Nanobody substitutions against a Paramecium ubiquitin-like domain

The site on this ubiquitin-like domain-containing protein from Paramecium poses a mixed chemical problem. Tyrosines and an isoleucine on its strands offer surface to bury, but acidic, basic and amide side chains lie around them. A binder has to cover the nonpolar part without stranding the polar groups. All structures and binding effects here were predicted by a model, and experiments might show something different.

Target sequence: MNQRFKCCTNESIQDRFTIIVENHENDRDYIEVTLNEKIFDVKKRIFNQQINPAKSQLYFKRTKLQNDQTIKDCQLKQDSMVYIIYGDNISE

Starting nanobody: QVQLVESGGGLVQPGRSLRLSCAASGYTESPLIMAWYRQAPGKQRELVASIFIDGVTYYADSVKGRFTISRDNGKNTVYLQMNSLKPEDTAVYYCNVKDDNYWGQGTQVTVSS

Folding the sequences together gives this model.
């Protein structure tokens, strides 16, 4: 009997979803992320790579997201609203 | 239901100061982001300053060094200290809780000789 293990289930290839990142001027960016990505790496892609990750902070609900956390660690989901603040006034 | 009540607006001469307050009621936990926006006649509403629950602040370039935003998380109140006021600061100032996009009714600030 030729058993096909569940190699074609979507669970093995579909851990991508979109979060919404909004800045202090109400501009929005839509960022595709994966569960195992680190927050620091996500920061590199926000606003077409125009943000200095070391001079930015991300917030979800009432919590600051740490650079070493993964998307999964932060409990982010499809359409999660994430706030970013960045610029010369921001250092951590 | 959430309600935002601004106070402290008025008419002042250039170079003087005003202090705005906004009390947010109806919250069981402090909002993540409280902000002040302003809208002058014929212009788009613009962000003036914002403050996060942990005290991190952001200011528009036009007000840096003159305005100071602060908050009291125990009272869910945000303040805007406006020093060295200029005629270009004339606008209706709105309090905002960004989390759920709630807005106050606005308070008029007029800077005129």
């Amino acid at each position: 009997m030729n058993q096909r293990f569940k190699c074609c289930t979507n669970e093995s290839i579909q851990d991508r979803f979109t979060i919404i990142v909004e800045n202090h001027e109400n501009d929005r960016d839509y960022i595709e992320v994966t569960l195992n990505e680190k927050i620091f790496d996500v920061k590199k892609r926000i606003f077409n790579q125009q943000i200095n990750p070391a001079k930015s902070q991300l917030y979800f609900k009432r919590t600051k997201l740490q650079n070493d956390q993964t998307i999964k660690d932060c409990q982010l989901k499809q359409d999660s609203m994430v706030y970013i603040i960045y610029g010369d006034n921001i250092s951590e | 239901q959430v309600q935002l009540v601004e106070s402290g607006g008025g008419l002042v001469q250039p170079g003087r100061s005003l202090r705005l307050s906004c009390a947010a009621s109806g919250y069981t936990e402090s909002p993540l982001i409280m902000a002040w926006y302003r809208q002058a006649p014929g212009k788009q509403r613009e962000l003036v300053a914002s403050i996060f629950i942990d005290g991190v602040t952001y200011y528009a370039d036009s007000v840096k060094g003159r305005f100071t935003i602060s908050r009291d998380n125990g009272k869910n109140t945000v303040y805007l200290q406006m020093n060295s006021l200029k005629p270009e600061d004339t606008a209706v100032y709105y309090c905002n809780v960004k989390d759920d996009n709630y807005w106050g009714q606005g308070t008029q600030v007029t800077v005129s000789s």

Numbering runs sequentially along each chain, without an antibody scheme. Target residues are labelled as such, and all others belong to the nanobody. Each design was made from and compared with the template, meaning the best sequence up to that point, initially the starting nanobody.

1. Leu32→Gln + Val56→Leu. Leu32 in CDR1 lay against target Tyr59, Arg62 and Tyr83, and Val56 in CDR2 against target Ile85. The pair was predicted to weaken binding. No reliable complex emerged, so new contacts could not be assigned. An amide may have been a poor cover for the tyrosine rings, though the larger leucine could also have contributed.

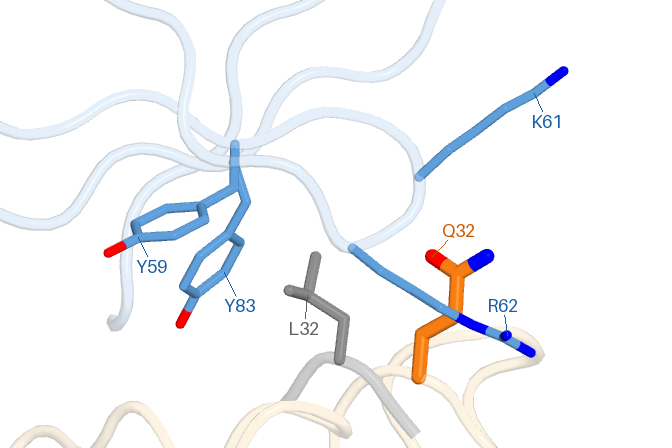
Leu32→Gln near target Tyr59, Arg62 and Tyr83, with the old side chain gray, the new one orange and target residues blue. Each close-up shows one of several predicted models, with close polar atoms joined by dashes; a bond that most other predictions lack is treated as absent in the text.

2. Tyr59→Ser + Lys98→Leu + Asp99→Ile. In CDR3, Lys98 formed a salt bridge with target Glu22, hydrogen-bonded to target Asn26 and rested on target Tyr83. Asp99 only grazed that tyrosine, as Tyr59 in CDR2 grazed target Asn89. Predicted binding weakened, and the binding mode was uncertain. Leucine cannot supply lysine's polar interactions, which was one plausible cost.

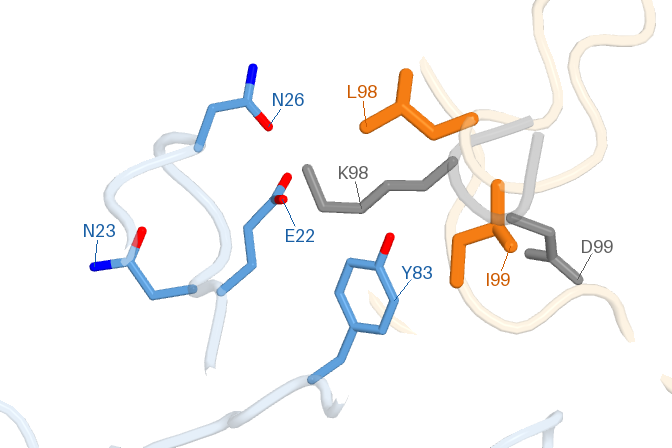
Lys98→Leu + Asp99→Ile, with target Glu22, Asn23, Asn26 and Tyr83.

3. Tyr59→Arg. The nanobody's Tyr59 had only marginal contact with target Asn89. This single substitution was predicted to strengthen binding, and it entered the template. Arg59 made backbone hydrogen bonds with target Asn89, while Tyr58 lost contact with target Ile85. No salt bridge appeared, so the benefit may have come from how CDR2 settled against the target's C-terminal loop.

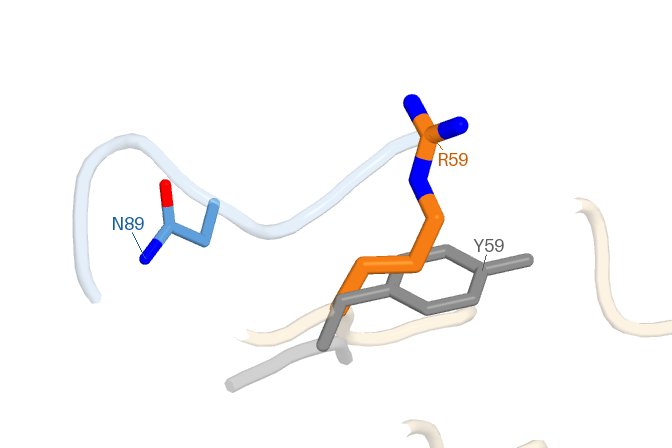
Tyr59→Arg beside target Asn89.

4. Leu32→Trp + Ile33→Val + Arg59→Asn. Leu32 touched target Tyr59 and Tyr83, its neighbour Ile33 touched target Tyr83, and Arg59 bonded to target Asn89. The model predicted weaker binding. Trp32 reached target Tyr59 and Arg62, but neither it nor Val33 held target Tyr83, and Asn59 kept only part of the bonding to target Asn89. Either loss could have mattered.

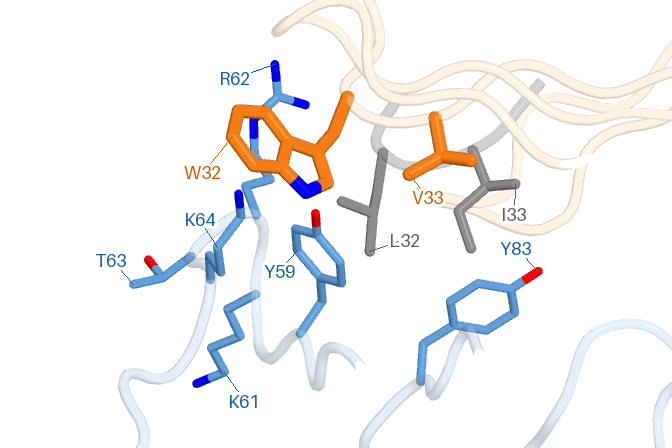
Leu32→Trp + Ile33→Val, with target Tyr59, Arg62, Tyr83 and nearby residues.

5. Leu32→Asn + Asp54→Glu + Tyr58→Arg. Leu32 covered the two target tyrosines. In CDR2, Asp54 hydrogen-bonded to target Tyr59 and paired with target Lys64, while Tyr58 lay against target His24 and Asn89. Binding was predicted to weaken greatly, with no dependable placement of the nanobody. Making two packing residues much more polar probably hurt, although no substitution was isolated.

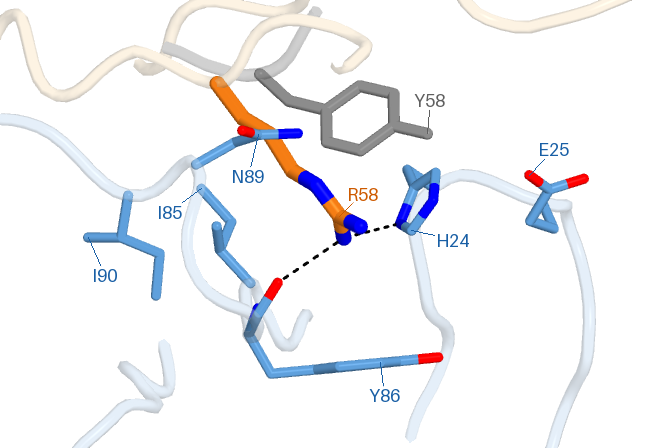
Tyr58→Arg, with target His24, Ile85, Asn89 and their neighbours.

6. Phe52→Ile. The CDR2 ring rested on target Tyr59 and Ile85. On its own, the substitution was predicted to weaken binding. Ile52 kept both partners and added target Tyr83, but Leu32 lost its contact with that residue. Positions 32 and 52 thus shared one surface, and a branched chain may have covered it less well than a ring in this setting.

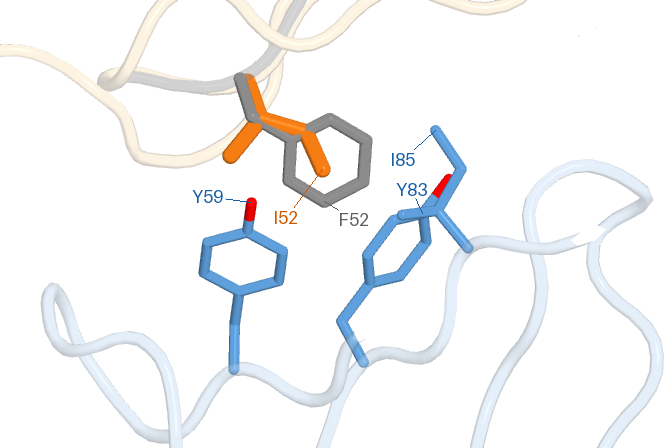
Phe52→Ile, with target Tyr59, Tyr83 and Ile85.

7. Asp54→Glu + Arg59→Tyr. Asp54 engaged target Tyr59 and Lys64, and Arg59 held target Asn89 through backbone bonds. Together the substitutions weakened predicted binding. Glu54 kept the hydrogen bond to target Tyr59 but lost the packing and salt bridge, suggesting that the longer acid fitted less well. The restored tyrosine made no stable contact, and Glu29 lost its pairing with target Arg62.

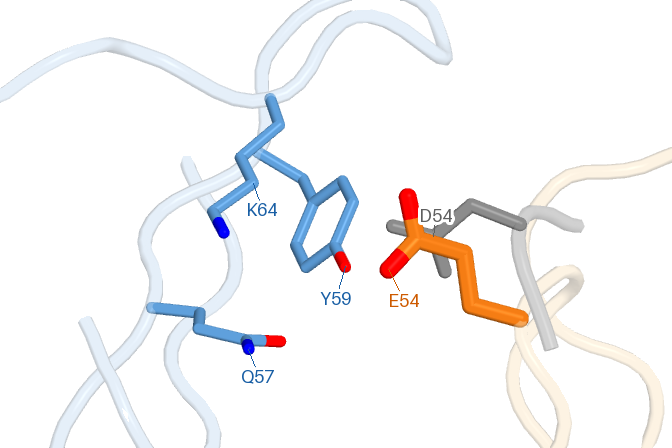
Asp54→Glu, with target Gln57, Tyr59 and Lys64.

8. Glu29→Phe + Tyr58→Ile. Glu29 in CDR1 formed a salt bridge with target Arg62, and Tyr58 leaned on target His24 and Asn89. The prediction was for much weaker binding, and the complex could not be modelled with confidence. The design gave up a charge pair and an aromatic face together, so their costs could not be separated.

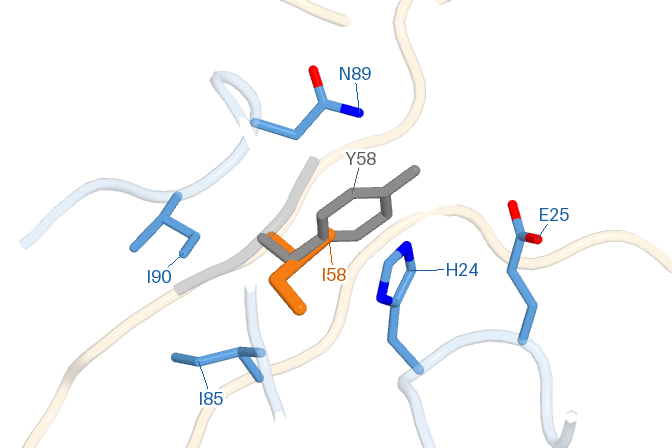
Tyr58→Ile, with target His24, Glu25, Ile85, Asn89 and Ile90.

9. Glu29→His + Pro31→Glu + Tyr58→His. Glu29 paired with target Arg62, which Pro31 only brushed, and Tyr58 met target His24 and Asn89. This combination was predicted to weaken binding sharply and gave no trustworthy pose. An acid two positions along apparently did not make up for the losses, and removing proline may also have loosened CDR1.

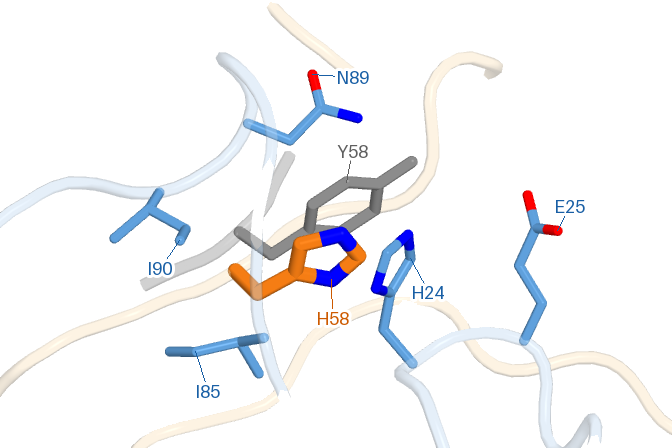
Tyr58→His amid target His24, Glu25, Ile85, Asn89 and Ile90.

10. Leu32→Phe + Phe52→Ile + Thr57→Arg. Leu32 contacted target Tyr59 and Tyr83, Phe52 contacted target Tyr59 and Ile85, and Thr57 in CDR2 hydrogen-bonded to target Ser91. Predicted binding strengthened, and all three were carried forward. Phe32 met target Tyr59 and Arg62, Ile52 spanned target Tyr59, Tyr83 and Ile85, and Arg57 made only glancing contacts. Since Ile52 alone had been unfavorable, a ring at 32 may have compensated for the one removed at 52, though Arg57 could also have helped.

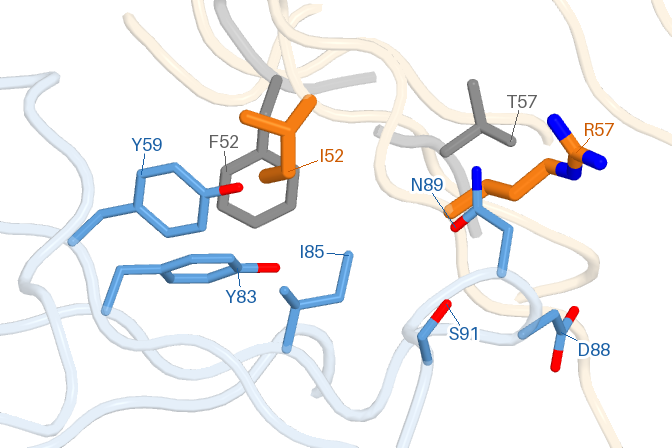
Thr57→Arg + Phe52→Ile, with target Tyr59, Tyr83, Ile85, Asp88, Asn89 and Ser91.

11. Ser50→Thr + Tyr58→Trp. Ser50 in CDR2 hydrogen-bonded to target His24, and Tyr58 now rested on target Ile85. The pair was predicted to strengthen binding and joined the template. Trp58 covered both target His24 and Ile85, Thr50 touched the target only lightly, and Arg57 gained a salt bridge with target Asp88. The broad indole plausibly outweighed the lost serine bond, but it was not tested alone.

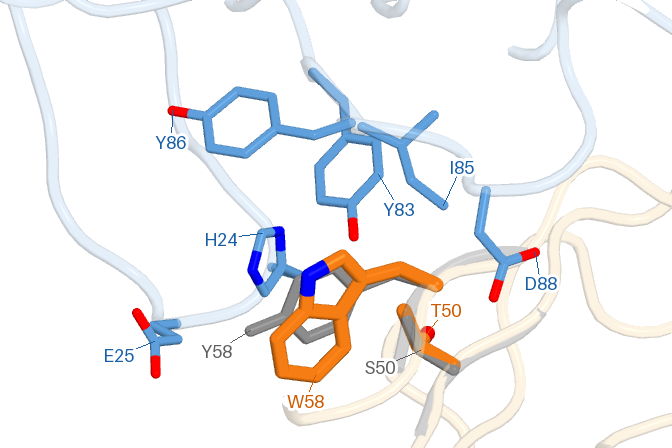
Tyr58→Trp + Ser50→Thr, with target His24, Tyr83, Ile85, Asp88 and their neighbours.

12. Ile33→Leu + Trp58→Val. Ile33 sat on target Tyr83, and Trp58 on target His24 and Ile85. Predicted binding was essentially unchanged, so the template stayed. Leu33 kept its partner, while Val58 left target His24 and contacted target Ile85, Asn89 and Ile90. Arg57 exchanged its bonds to target Asp88 for a backbone bond to target Ser91. Rearrangement along this target loop may have offset the missing ring.

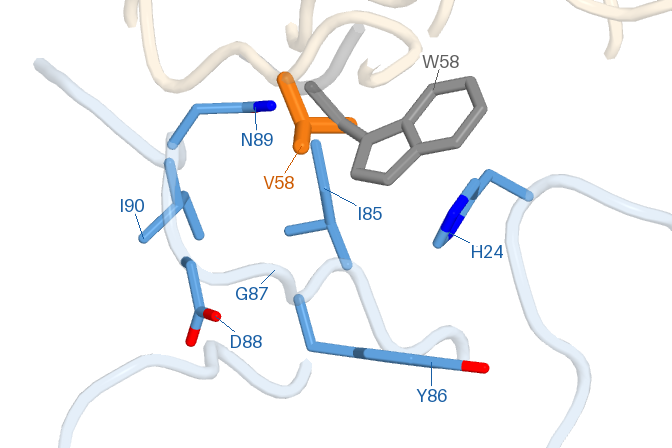
Trp58→Val, with target His24 and the stretch from Ile85 to Ile90.

13. Ile33→Val + Ile52→Val. Both isoleucines touched target Tyr83, and Ile52 also touched target Tyr59 and Ile85. Shortening them was predicted to strengthen binding, and both valines passed into the template. Val33 retained target Tyr83, and Val52 retained target Tyr59 and Ile85. Phe32 gained contact with target Tyr83 and Val56 with target Gln57, suggesting that the smaller side chains let their neighbours settle closer.

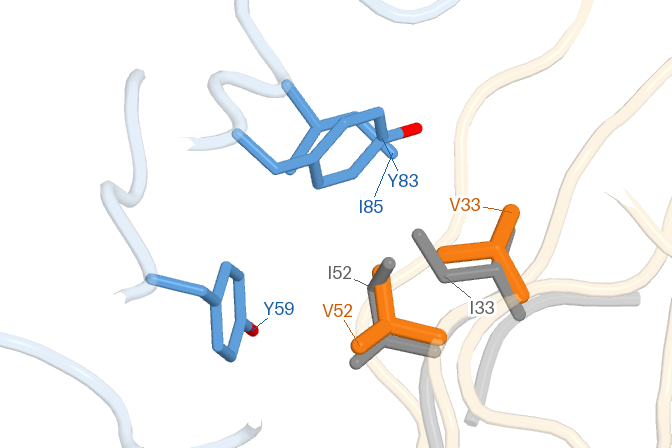
Ile52→Val + Ile33→Val, with target Tyr59, Tyr83 and Ile85.

14. Glu29→Leu + Pro31→Ala + Val52→Phe. Glu29 paired with target Arg62, Pro31 skimmed it, and Val52 lay on target Tyr59 and Ile85. A large weakening of binding was predicted, with no credible docked arrangement. The acid and proline were again lost. Phe52 had been acceptable alongside Leu32, but may now have crowded Phe32.

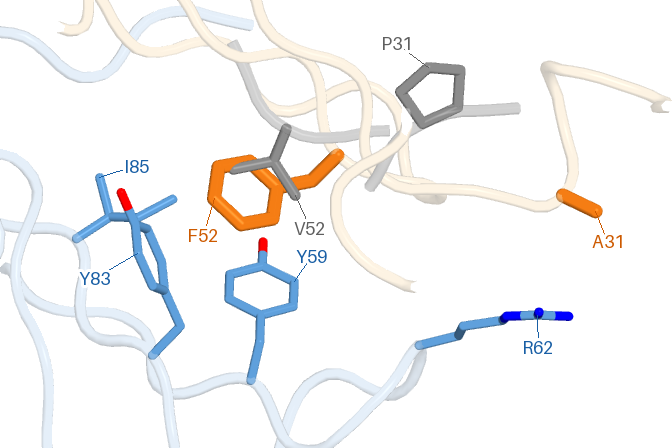
Val52→Phe + Pro31→Ala, with target Tyr59, Arg62, Tyr83 and Ile85.

15. Trp58→Phe + Asp99→Gln. In this template, Trp58 hydrogen-bonded to target His24 and packed against it and target Ile85 and Asn89. Asp99 formed a salt bridge with target Arg62. The substitutions were predicted to weaken binding. Phe58 preserved the packing but had no side-chain donor for the hydrogen bond, and neutral Gln99 merely brushed target Tyr83. Losing these polar interactions was the likely cost.

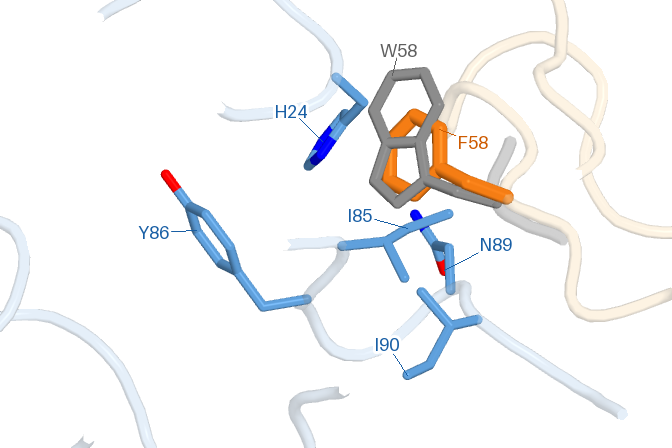
Trp58→Phe, with target His24, Ile85, Tyr86, Asn89 and Ile90.

16. Lys98→Gln. Lys98 paired with target Glu22, hydrogen-bonded to target Asn26 and touched target Tyr83. The model predicted about the same binding, and lysine was retained. Gln98 hydrogen-bonded to target Glu22, Asn26 and the backbone of target Asn23, while Asp99 lost its salt bridge. A neutral hydrogen-bonding group therefore seemed able to stand in for the charge.

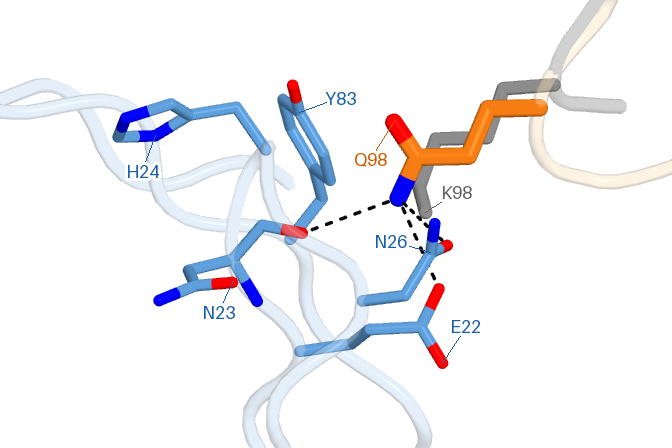
Lys98→Gln, with target Glu22, Asn23, His24, Asn26 and Tyr83.

17. Ser30→Asn + Val33→Leu. Ser30 in CDR1 made a backbone hydrogen bond to target Arg62, and Val33 contacted target Tyr83. Binding was predicted to weaken. Asn30 kept the backbone bond, but neither Leu33 nor Phe32 held target Tyr83. Leucine had been tolerated in design 12, so any poor fit probably depended on its surroundings.

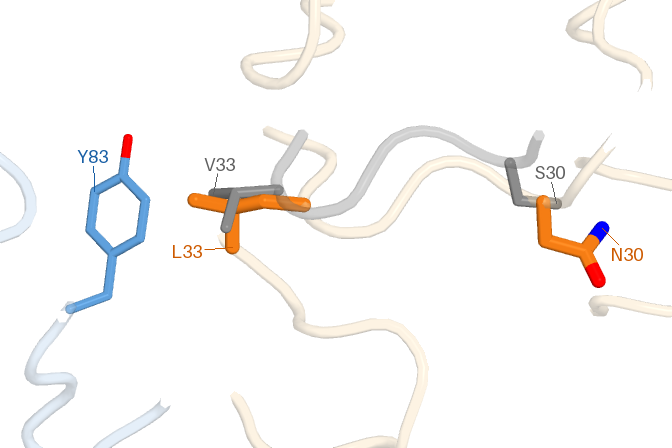
Ser30→Asn + Val33→Leu near target Tyr83.

18. Phe32→Leu + Val33→Leu. Phe32 spanned target Tyr59, Arg62 and Tyr83, with Val33 also on the last of these. The two leucines were predicted to weaken binding substantially. Leu33 touched target Tyr83 but Leu32 did not, and Trp58 lost its hydrogen bond to target His24. With valine at 52, neither 32 nor 52 now offered a ring, which may explain a drop larger than in design 17.

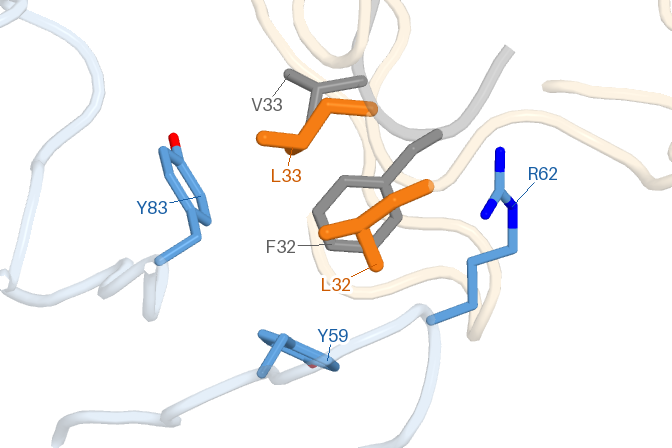
Phe32→Leu + Val33→Leu, with target Tyr59, Arg62 and Tyr83.

19. Glu29→Phe + Arg57→Ser + Trp58→Tyr. Glu29 paired with target Arg62, Arg57 hydrogen-bonded to target Ser91, and Trp58 engaged target His24, Ile85 and Asn89. Weaker binding was predicted. Phe29 scarcely reached the arginine, Ser57 bonded instead to target Asp88 and Asn89, and Tyr58 packed on target His24 and Ile85 without the hydrogen bond. The new bonds apparently did not repay those lost.

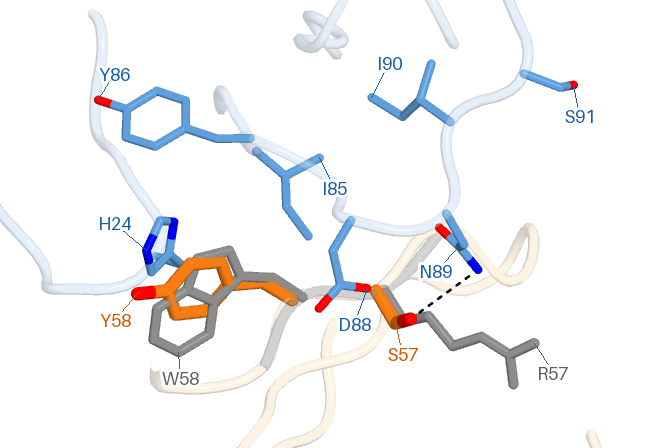
Trp58→Tyr + Arg57→Ser, with target His24, Ile85, Asp88, Asn89, Ser91 and nearby residues.

Design 13 was the best overall, with a confidently modelled interface and far stronger predicted binding than the start. It carried Leu32→Phe + Ile33→Val + Ser50→Thr + Phe52→Val + Thr57→Arg + Tyr58→Trp + Tyr59→Arg.

Final nanobody: QVQLVESGGGLVQPGRSLRLSCAASGYTESPFVMAWYRQAPGKQRELVATIVIDGVRWRADSVKGRFTISRDNGKNTVYLQMNSLKPEDTAVYYCNVKDDNYWGQGTQVTVSS

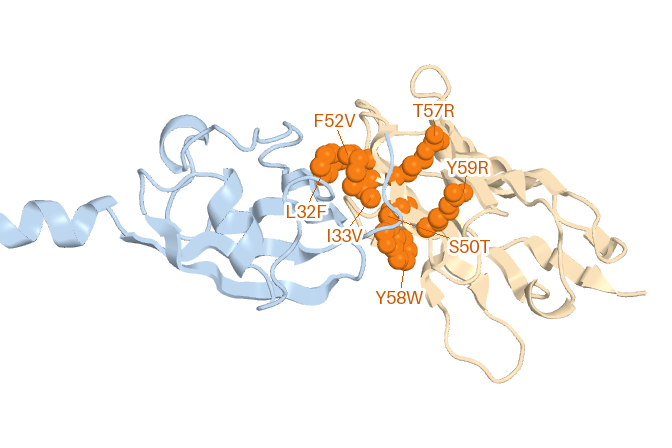
The whole final complex, with the target pale blue, the nanobody pale orange and side chains that differ from the start as orange spheres.

The predictions favored nonpolar cover over target Tyr59, Tyr83 and Ile85, best supplied by Phe32 with compact valines at 33 and 52. At 58 they favored tryptophan, which both packed against and hydrogen-bonded to target His24, although valine was tolerated in one combination. Arg59, the only gain isolated by a single substitution, joined Arg57 in hydrogen bonding along the target's C-terminal loop. Around this centre, the preferred arrangement placed Glu29 and Asp99 at target Arg62, the short acid Asp54 at target Tyr59 and Lys64, and a donor, either lysine or glutamine, at 98 facing target Glu22 and Asn26.

The predictions argued against amides at 32, against having rings at both or neither of 32 and 52, against leucine at 33 alongside Val52, and against removing or lengthening the interface acids. Most of these cautions came from combined substitutions, so they apply more firmly to those combinations than to any one residue.